# Nanobody recognition of an acidic face of a DUF4259 protein

A helical glutamate, flanked by other acidic side chains and a patch of leucines, marked the nanobody's site on the target, a bacterial DUF4259 domain-containing protein. All structures and binding effects described here were computed, not measured.

Target: MGTWSTDPFGNDTAVDWIYALVEANDLSFIAETLQNVIDIGSDYLEVPEADEAIAAADTIARLKGNFYVKNSYTESLDQWVQNHKLTPPQALVDLAILAMNRILTEPSELLELWQDSEDFDDWAREIQDLKDRLR

Starting nanobody: QVQLVESGGGSVQAGGSLRLSCAASGYTFNISQMAWFRQAPGKGDERVAVILRVAGYTNYADSVKGRFTISQDNAKNTVYLQMNSLKPEDTALYYCASKDKGNRSRTYDNWGQGTQVTVSS

Structure prediction before any mutation:
């Protein structure tokens, strides 16, 4: 029901996040989403904040022209990217990378869940690929 | 829990400058971002500037881009709005808002009472 692949938009939380994003006309919602992960500090990072931050980071990569895959789940996001030719500032790119690193660091609920699955290596590779696409 | 108090409003001739302040008190450690809004007579609210406390990311409404600058002094729990090259259409009640950590919605949690800015030609 909630998660069907290791890619950034392979879960309901990320797809629902798109519906909120397409109402925006600037990068502030993306920046807020990433800051929510950083605001956790050393406390337990829960899945919704992590999944939304991965979606936000991937959106930054798409704005830079470095997208991985386009499919039916990302259709409205890809239209939004086309219609809002926004240039992510380096500070926002750095924030995205910092958030990805936090998701990969305990205590992180999303990390724990994938570590217990047969798909962990694929998921970890997807996050590393995302970090590379942000640079 | 968070109280916001604006100051610095007043009257100025077109082309002039004003600097607004918004002092936060109470549970200020819980603030994730601050924004300036304005409401002109007969118009809806407009978010003119936003600043994220930790990330430092700022953004501006197109109508004020290049003329207004938002900044923060986190040691004083204060955000500022430097308004330059003011125009009569900038006349409005200016008020600040804050969003608490953990608020994933598009709505703000705390609001100030506002300070009036009047720009005459």
């Amino acid at each position: 029901m909630g998660t069907w692949s290791t890619d950034p938009f392979g879960n309901d939380t990320a797809v629902d996040w798109i519906y909120a994003l397409v109402e925006a006309n600037d990068l502030s919602f993306i920046a807020e989403t990433l800051q929510n992960v950083i605001d956790i500090g050393s406390d337990y990072l829960e899945v919704p904040e992590a999944d939304e931050a991965i979606a936000a980071a991937d959106t930054i990569a798409r704005l830079k022209g470095n997208f991985y895959v386009k499919n039916s789940y990302t259709e409205s996001l890809d239209q939004w990217v086309q219609n809002h030719k926004l240039t992510p500032p380096q500070a926002l790119v750095d924030l995205a990378i910092l958030a990805m690193n936090r998701i990969l660091t305990e205590p992180s609920e999303l990390l724990e869940l994938w570590q217990d699955s047969e798909d962990f290596d694929d998921w970890a590779r997807e996050i590393q690929d995302l970090k590379d696409r942000l640079r | 829990q968070v109280q916001l108090v604006e100051s610095g409003g007043g009257s100025v001739q077109a082309g002039g400058s004003l600097r607004l302040s918004c002092a936060a008190s109470g549970y200020t450690f819980n603030i994730s971002q601050m924004a300036w809004f304005r409401q002109a007579p007969g118009k809806g609210d407009e978010r003119v500037a936003v600043i994220l406390r930790v990330a430092g990311y700022t953004n501006y409404a197109d109508s004020v881009k290049g003329r207004f600058t938002i900044s923060q002094d986190n040691a004083k729990n204060t955000v500022y709005l430097q308004m330059n090259s003011l125009k009569p259409e900038d006349t409005a009640l200016y008020y600040c808002a804050s969003k608490d950590k953990g608020n994933r919605s598009r709505t703000y949690d705390n609001w100030g009472q506002g300070t009036q800015v009047t720009v005459s030609s």

Numbering is sequential and follows no antibody scheme. That glutamate, target Glu32, initially paired with binder Lys99 in CDR3, while framework Arg47 paired with target Asp26. Each variant was made from, and compared with, the best design so far, called the working design.

## Gln33 to Tyr and Arg104 to Pro

Binder Gln33 in CDR1, hydrogen-bonded to target Glu32, became tyrosine, and Arg104 in CDR3, which lay against Glu49 and paired with Glu52, became proline. Predicted binding was weaker, and the variant was dropped. No reliable pose emerged, so the loss of those polar contacts was only a possible cause.

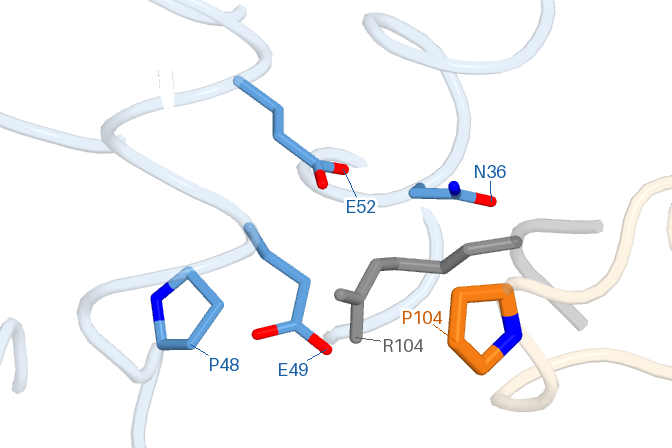
Arg104 to Pro, laid onto the earlier pose, with the old side chain gray, the new one orange and target residues including Glu49 and Glu52 blue. These views use one predicted model apiece and draw its polar contacts as dashes; some don't hold up in repeat predictions, and the text doesn't count them.

## Leu52 to Pro and Asn59 to Ser

In CDR2, proline replaced Leu52, which rested on target Ala31, Glu32 and Gln35, and serine replaced Asn59, which hydrogen-bonded to Asp26. Predicted affinity hardly moved, and the working design stood. Pro52 kept only Gln35, and Ser59 met Ser28. Rearrangements, including binder Arg47 switching from Asp26 to Glu32, may have compensated.

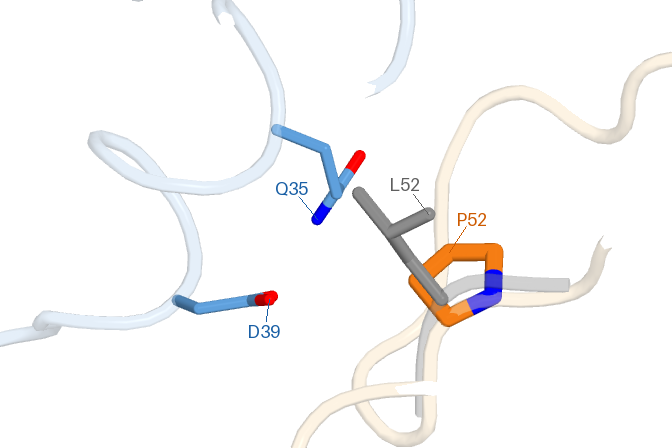
Leu52 to Pro near target Gln35 and Asp39, with the old binder laid onto the new pose.

## Gln33 to Ser and Arg106 to Phe

Binder Gln33, bonded to target Glu32, became serine, and Arg106 in CDR3, which grazed Ala20, Glu23, Ala24 and Phe29, became phenylalanine. The pair was predicted to stabilize the complex and was carried forward. Phe106 settled onto Ala20, Ala24 and Phe29, while Ser33 scarcely reached Glu32. Either nonpolar packing or reduced crowding near Glu32 could have helped.

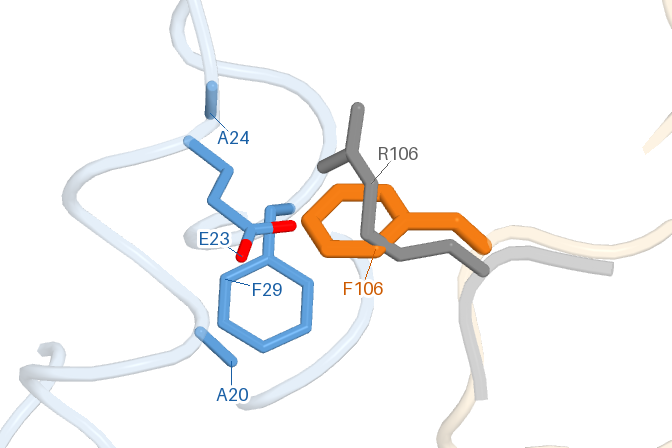
Arg106 to Phe beside target Ala20, Glu23, Ala24 and Phe29.

## Val50 to His and Arg104 to Lys

Histidine replaced Val50 in CDR2, which skimmed target Ser28 and Glu32, and lysine replaced Arg104, the partner of Glu52. The predicted effect was neutral, and neither was kept. His50 contacted Ser28 and hydrogen-bonded to Glu32, while Lys104 formed salt bridges with Glu49 and Glu52. Binder Tyr57 lost Leu27 and Ser28, perhaps offsetting these gains.

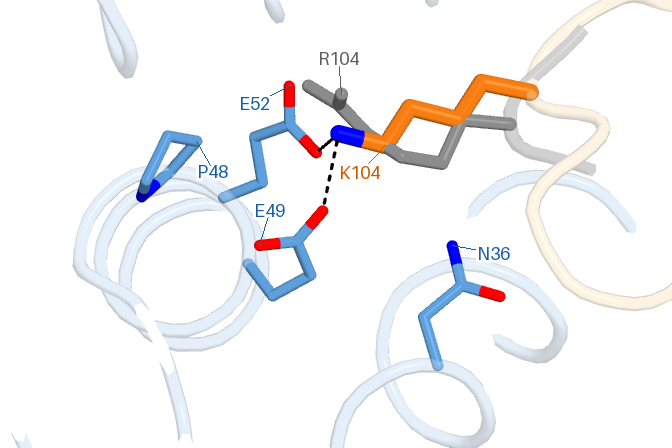
Arg104 to Lys beside target Glu49 and Glu52.

## Asn59 to His and Lys101 to Arg

Binder Asn59, bonded to target Asp26, became histidine, and Lys101 in CDR3, lying against Asp39, became arginine. Predicted affinity was lower, so the variant was discarded. His59 retained the hydrogen bond and Arg101 added one to the Asp39 backbone, leaving the decline unexplained.

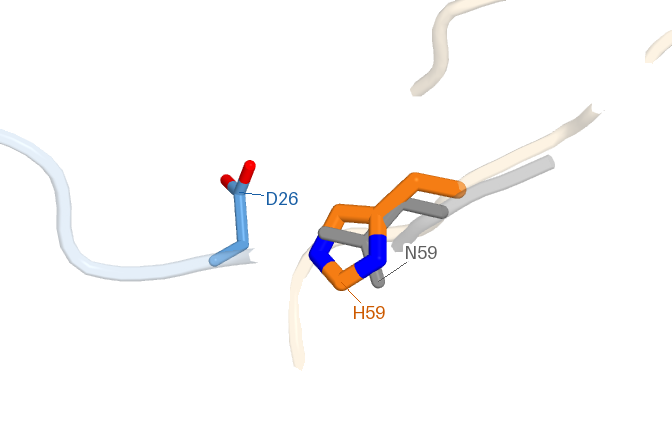
Asn59 to His beside target Asp26.

## Arg104 to Gly and Phe106 to Gly

Glycine replaced both Arg104, paired with target Glu52, and Phe106, seated on Ala20, Ala24 and Phe29. This was predicted to destabilize the complex greatly and was rejected. The binder could not be placed with confidence. Stripping away both side chains probably removed contacts and loosened CDR3.

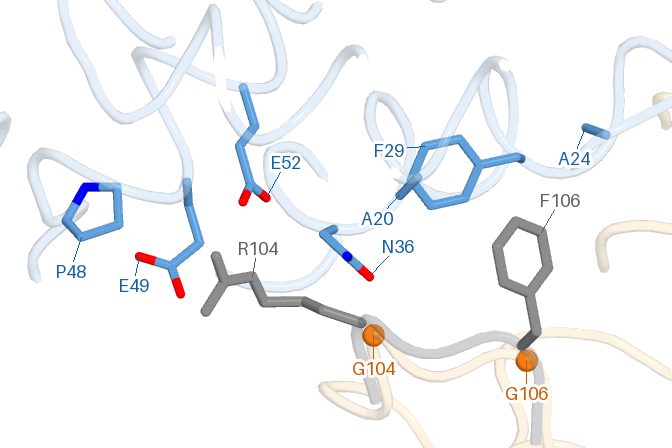
Arg104 to Gly and Phe106 to Gly near target Ala20, Phe29, Glu49 and Glu52.

## Ser33 to Arg and Arg104 to Phe

Binder Ser33, at the edge of target Glu32, became arginine, and Arg104, bridged to Glu52, became phenylalanine. The variant was expected to be a much weaker binder and was set aside. Its pose was uncertain, but crowding at position 33 or an aromatic ring among carboxylates may have been responsible.

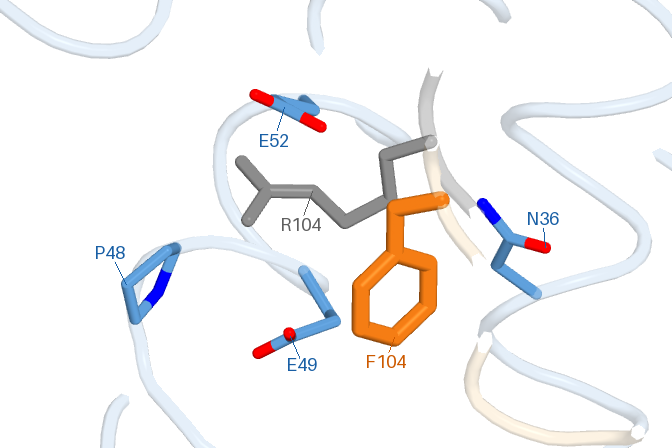
Arg104 to Phe near target Pro48, Glu49 and Glu52.

## Arg104 to Tyr and Tyr108 to Phe

Within CDR3, tyrosine replaced Arg104, the partner of target Glu52, and phenylalanine replaced Tyr108, which brushed Glu32. Predicted binding was far weaker, and the working design stood. No dependable pose was found. The lost salt bridge, the missing hydroxyl near Glu32, or both could have mattered.

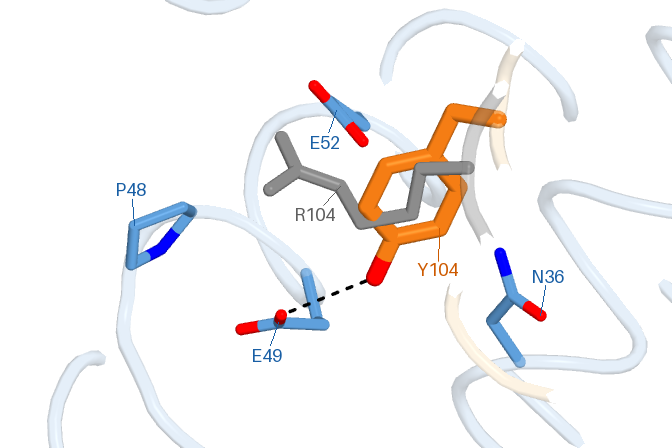
Arg104 to Tyr near target Asn36, Glu49 and Glu52.

## Leu52 to Phe and Ser105 to Tyr

Binder Leu52, against target Ala31, Glu32 and Gln35, became phenylalanine, and Ser105 in CDR3, in marginal contact with Glu32, became tyrosine. The predicted effect was strongly negative, and neither was retained. Phe52 exchanged Gln35 for Ser28, Tyr105 remained peripheral, and binder Phe106 lost Ala20. The added bulk may have fitted poorly around Glu32.

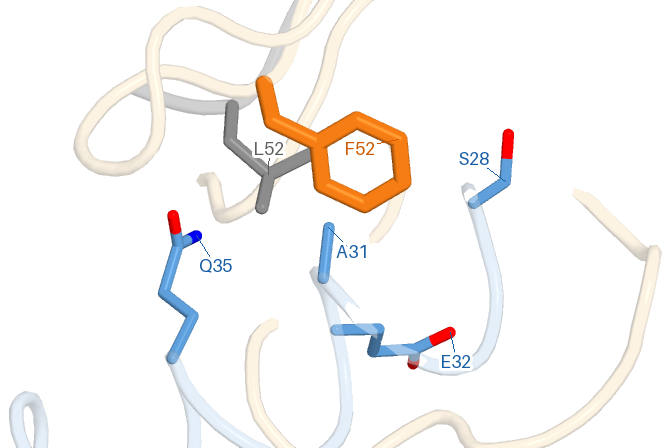
Leu52 to Phe beside target Ser28, Ala31, Glu32 and Gln35.

## Val50 to Phe and Val54 to Thr

In CDR2, phenylalanine replaced Val50, which scarcely reached target Ser28 and Glu32, and threonine replaced Val54, whose backbone bonded to Gln35. Predicted affinity was higher, and both entered the working design. Phe50 pressed against Ser28 and Glu32, Thr54 hydrogen-bonded to Gln35, and binder Ser32 switched from Gln35 to Asp39. Fuller packing or the rearranged hydrogen bonds could have supplied the gain.

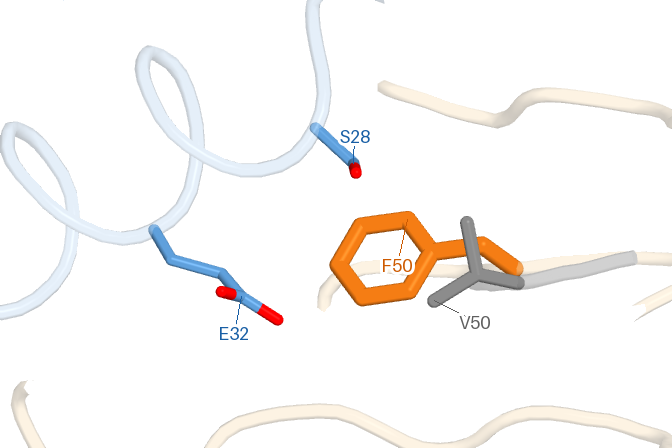
Val50 to Phe beside target Ser28 and Glu32.

## Ala55 to Lys and Gly56 to Trp

Also in CDR2, Ala55, resting on target Leu95, became lysine, and Gly56, just touching Ala91, became tryptophan. The pair was predicted to destabilize the complex severely and was dropped. Trp56 covered Ala31, Ala91, Leu92 and Leu95 and bonded to Gln35, but Lys55 found no lasting partner. Contacts elsewhere with Asp39, Pro89 and Ala20 disappeared, suggesting that the larger residues displaced the binder.

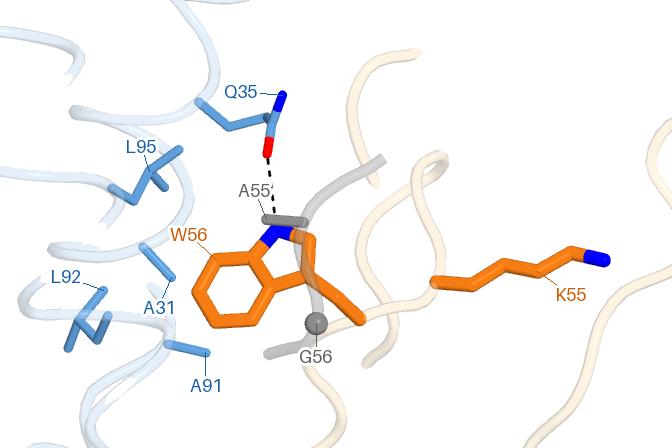
Ala55 to Lys and Gly56 to Trp near target Gln35, Ala91, Leu92 and Leu95.

## Lys101 to Arg and Asn103 to Thr

Arginine replaced binder Lys101, which lay on target Asp39, and threonine replaced Asn103, which grazed Asn36. Predicted binding was much weaker, and neither was kept. Arg101 gained a salt bridge to Asp39 and a bond to its backbone, while Thr103 still only grazed Asn36. These contacts did not explain the loss.

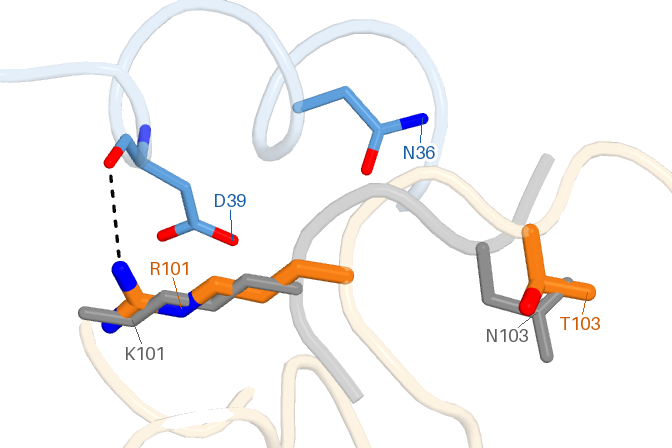
Lys101 to Arg and Asn103 to Thr beside target Asn36 and Asp39.

## Tyr57 to Phe and Phe106 to Arg

Tyr57 in CDR2, nestled among target Leu27, Ser28, Ala31, Pro89 and Leu92, became phenylalanine, and Phe106, on Ala20 and Phe29, reverted to arginine. The variant was expected to be a stronger binder and became the working design. Both positions kept their neighbours, and Arg106 added a salt bridge to Glu23 and a hydrogen bond to its backbone. That pairing, or removal of a hydroxyl from a largely nonpolar patch, may have helped.

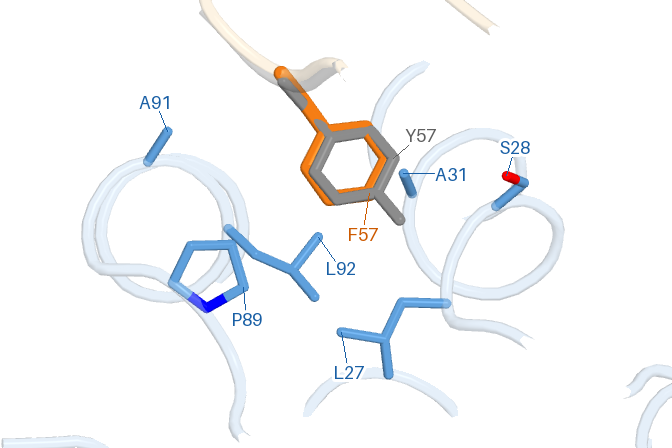
Tyr57 to Phe among target Leu27, Ser28, Ala31, Pro89 and Leu92.

## Ser32 to Glu and Phe57 to Ile

Glutamate replaced Ser32 in CDR1, hydrogen-bonded to target Asp39, and isoleucine replaced Phe57 on the patch around Leu27 and Leu92. Predicted affinity was far lower, and the variant was discarded. Without a credible pose, repulsion from the acidic surface and loss of the ring's packing remained conjectures.

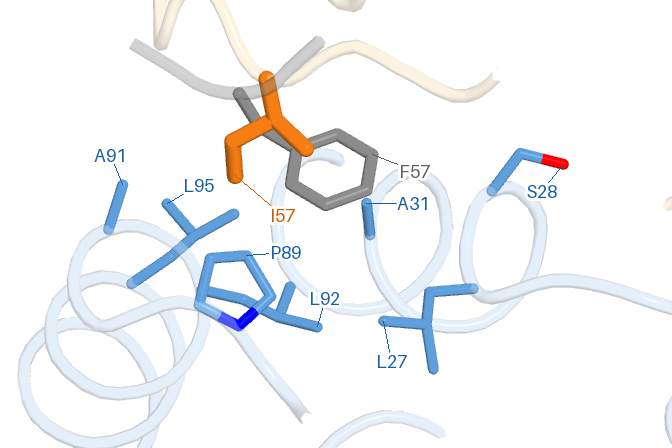
Phe57 to Ile near target Leu27, Ala31, Pro89 and Leu92.

## Phe50 to Val and Thr107 to Ser

Binder Phe50, against target Ser28 and Glu32, reverted to valine, and Thr107 in CDR3, which had no consistent target partner, became serine. Predicted binding was essentially unchanged, and the working design stood. Val50 made only glancing contact and Ser107 remained unengaged. This hinted that the earlier gain owed more to Thr54 than to Phe50, although neither was tested alone.

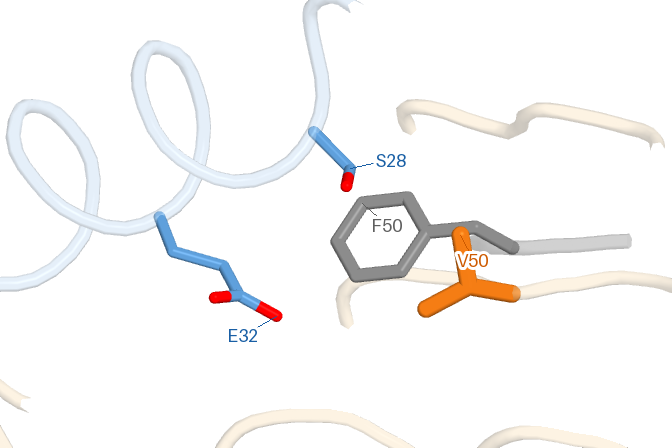
Phe50 to Val beside target Ser28 and Glu32.

## Gly56 to Met and Arg104 to Leu

Methionine replaced binder Gly56, at the fringe of target Ala91, and leucine replaced Arg104, which touched Glu49 and paired with Glu52. The predicted effect was negligible, and neither was adopted. Met56 reached Asp94 and Leu95, while Leu104 turned to Phe29, Glu32, Thr33 and Asn36. New packing at either position may have made up for the salt bridge.

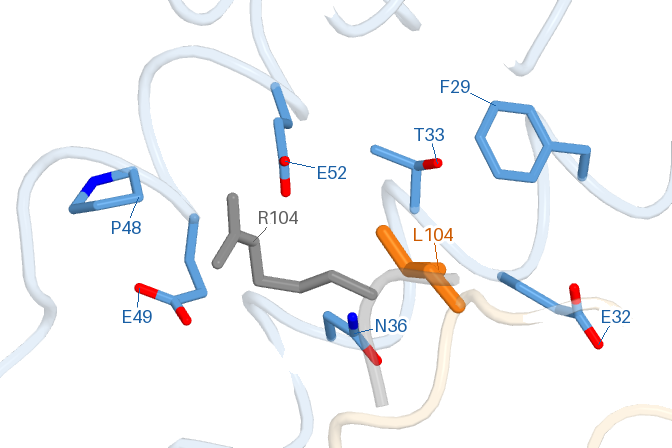
Arg104 to Leu with target Phe29, Glu32, Thr33, Asn36 and Glu52.

## Lys101 to Glu and Arg104 to Val

Binder Lys101, on target Asp39, became glutamate, and Arg104, on Glu49 and Glu52, became valine. The variant was expected to be a far weaker binder and was rejected. Its placement was unresolved, but making CDR3 more negative probably disfavored this acidic face.

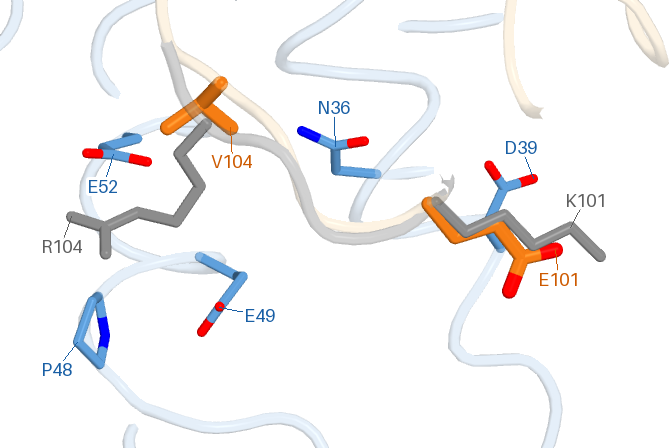
Lys101 to Glu and Arg104 to Val near target Asp39, Glu49 and Glu52.

## Ser32 to Tyr and Arg106 to Ile

Tyrosine replaced binder Ser32, bonded to target Asp39, and isoleucine replaced Arg106, which engaged Ala20, Glu23 and Phe29. The predicted effect was sharply negative, and neither was kept. Tyr32 leaned on target Glu32 instead, and Ile106 touched Glu23 and Phe29 without polar bonds. Those lost bonds, and CDR2 contacts lost at Ser28, Gln35 and Leu95, plausibly contributed.

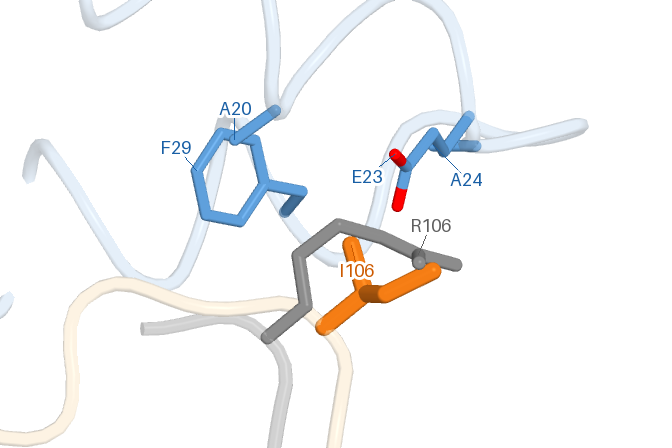
Arg106 to Ile beside target Ala20, Glu23, Ala24 and Phe29.

## The resulting design and the target's preferences

The best design overall carried Gln33 to Ser, Val50 to Phe, Val54 to Thr and Tyr57 to Phe, with Arg106 restored. Its interface was modelled with confidence, and its predicted binding was far stronger than that of the starting nanobody.

Final nanobody: QVQLVESGGGSVQAGGSLRLSCAASGYTFNISSMAWFRQAPGKGDERVAFILRTAGFTNYADSVKGRFTISQDNAKNTVYLQMNSLKPEDTALYYCASKDKGNRSRTYDNWGQGTQVTVSS

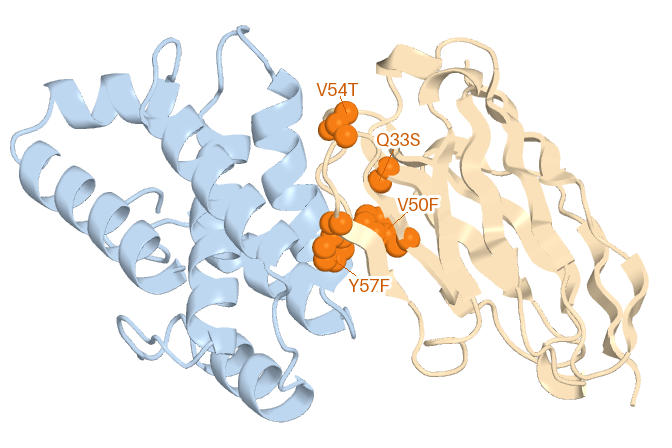
The whole final complex, with the target pale blue, the binder pale orange and side chains that differ from the start as orange spheres.

The predictions favored basic binder residues facing the target's acids: Arg47 at Asp26, Lys99 at Glu32, Lys101 at Asp39, Arg104 at Glu52 and Arg106 at Glu23, although Arg47 and Lys99 were never varied. Position 104 also tolerated lysine, or leucine alongside Met56, and position 106 accepted phenylalanine. In CDR2, they favored nonpolar packing by Leu52 and Phe57 around target Ala31, with phenylalanine or valine at position 50. Polar binder residues completed the interface, with Ser32 bonding to Asp39, Ser33 and Tyr108 to Glu32, Thr54 to Gln35 and Asn59 to Asp26.

Because replacements came in pairs, individual liabilities remained inferences. The predictions disfavored variants with added acids, arginine at 101, or glycine, proline, valine or an aromatic ring at 104. They also argued against bulky replacements at binder positions 32, 33, 52 and 55, where the favored side chains were small or, at 52, aliphatic.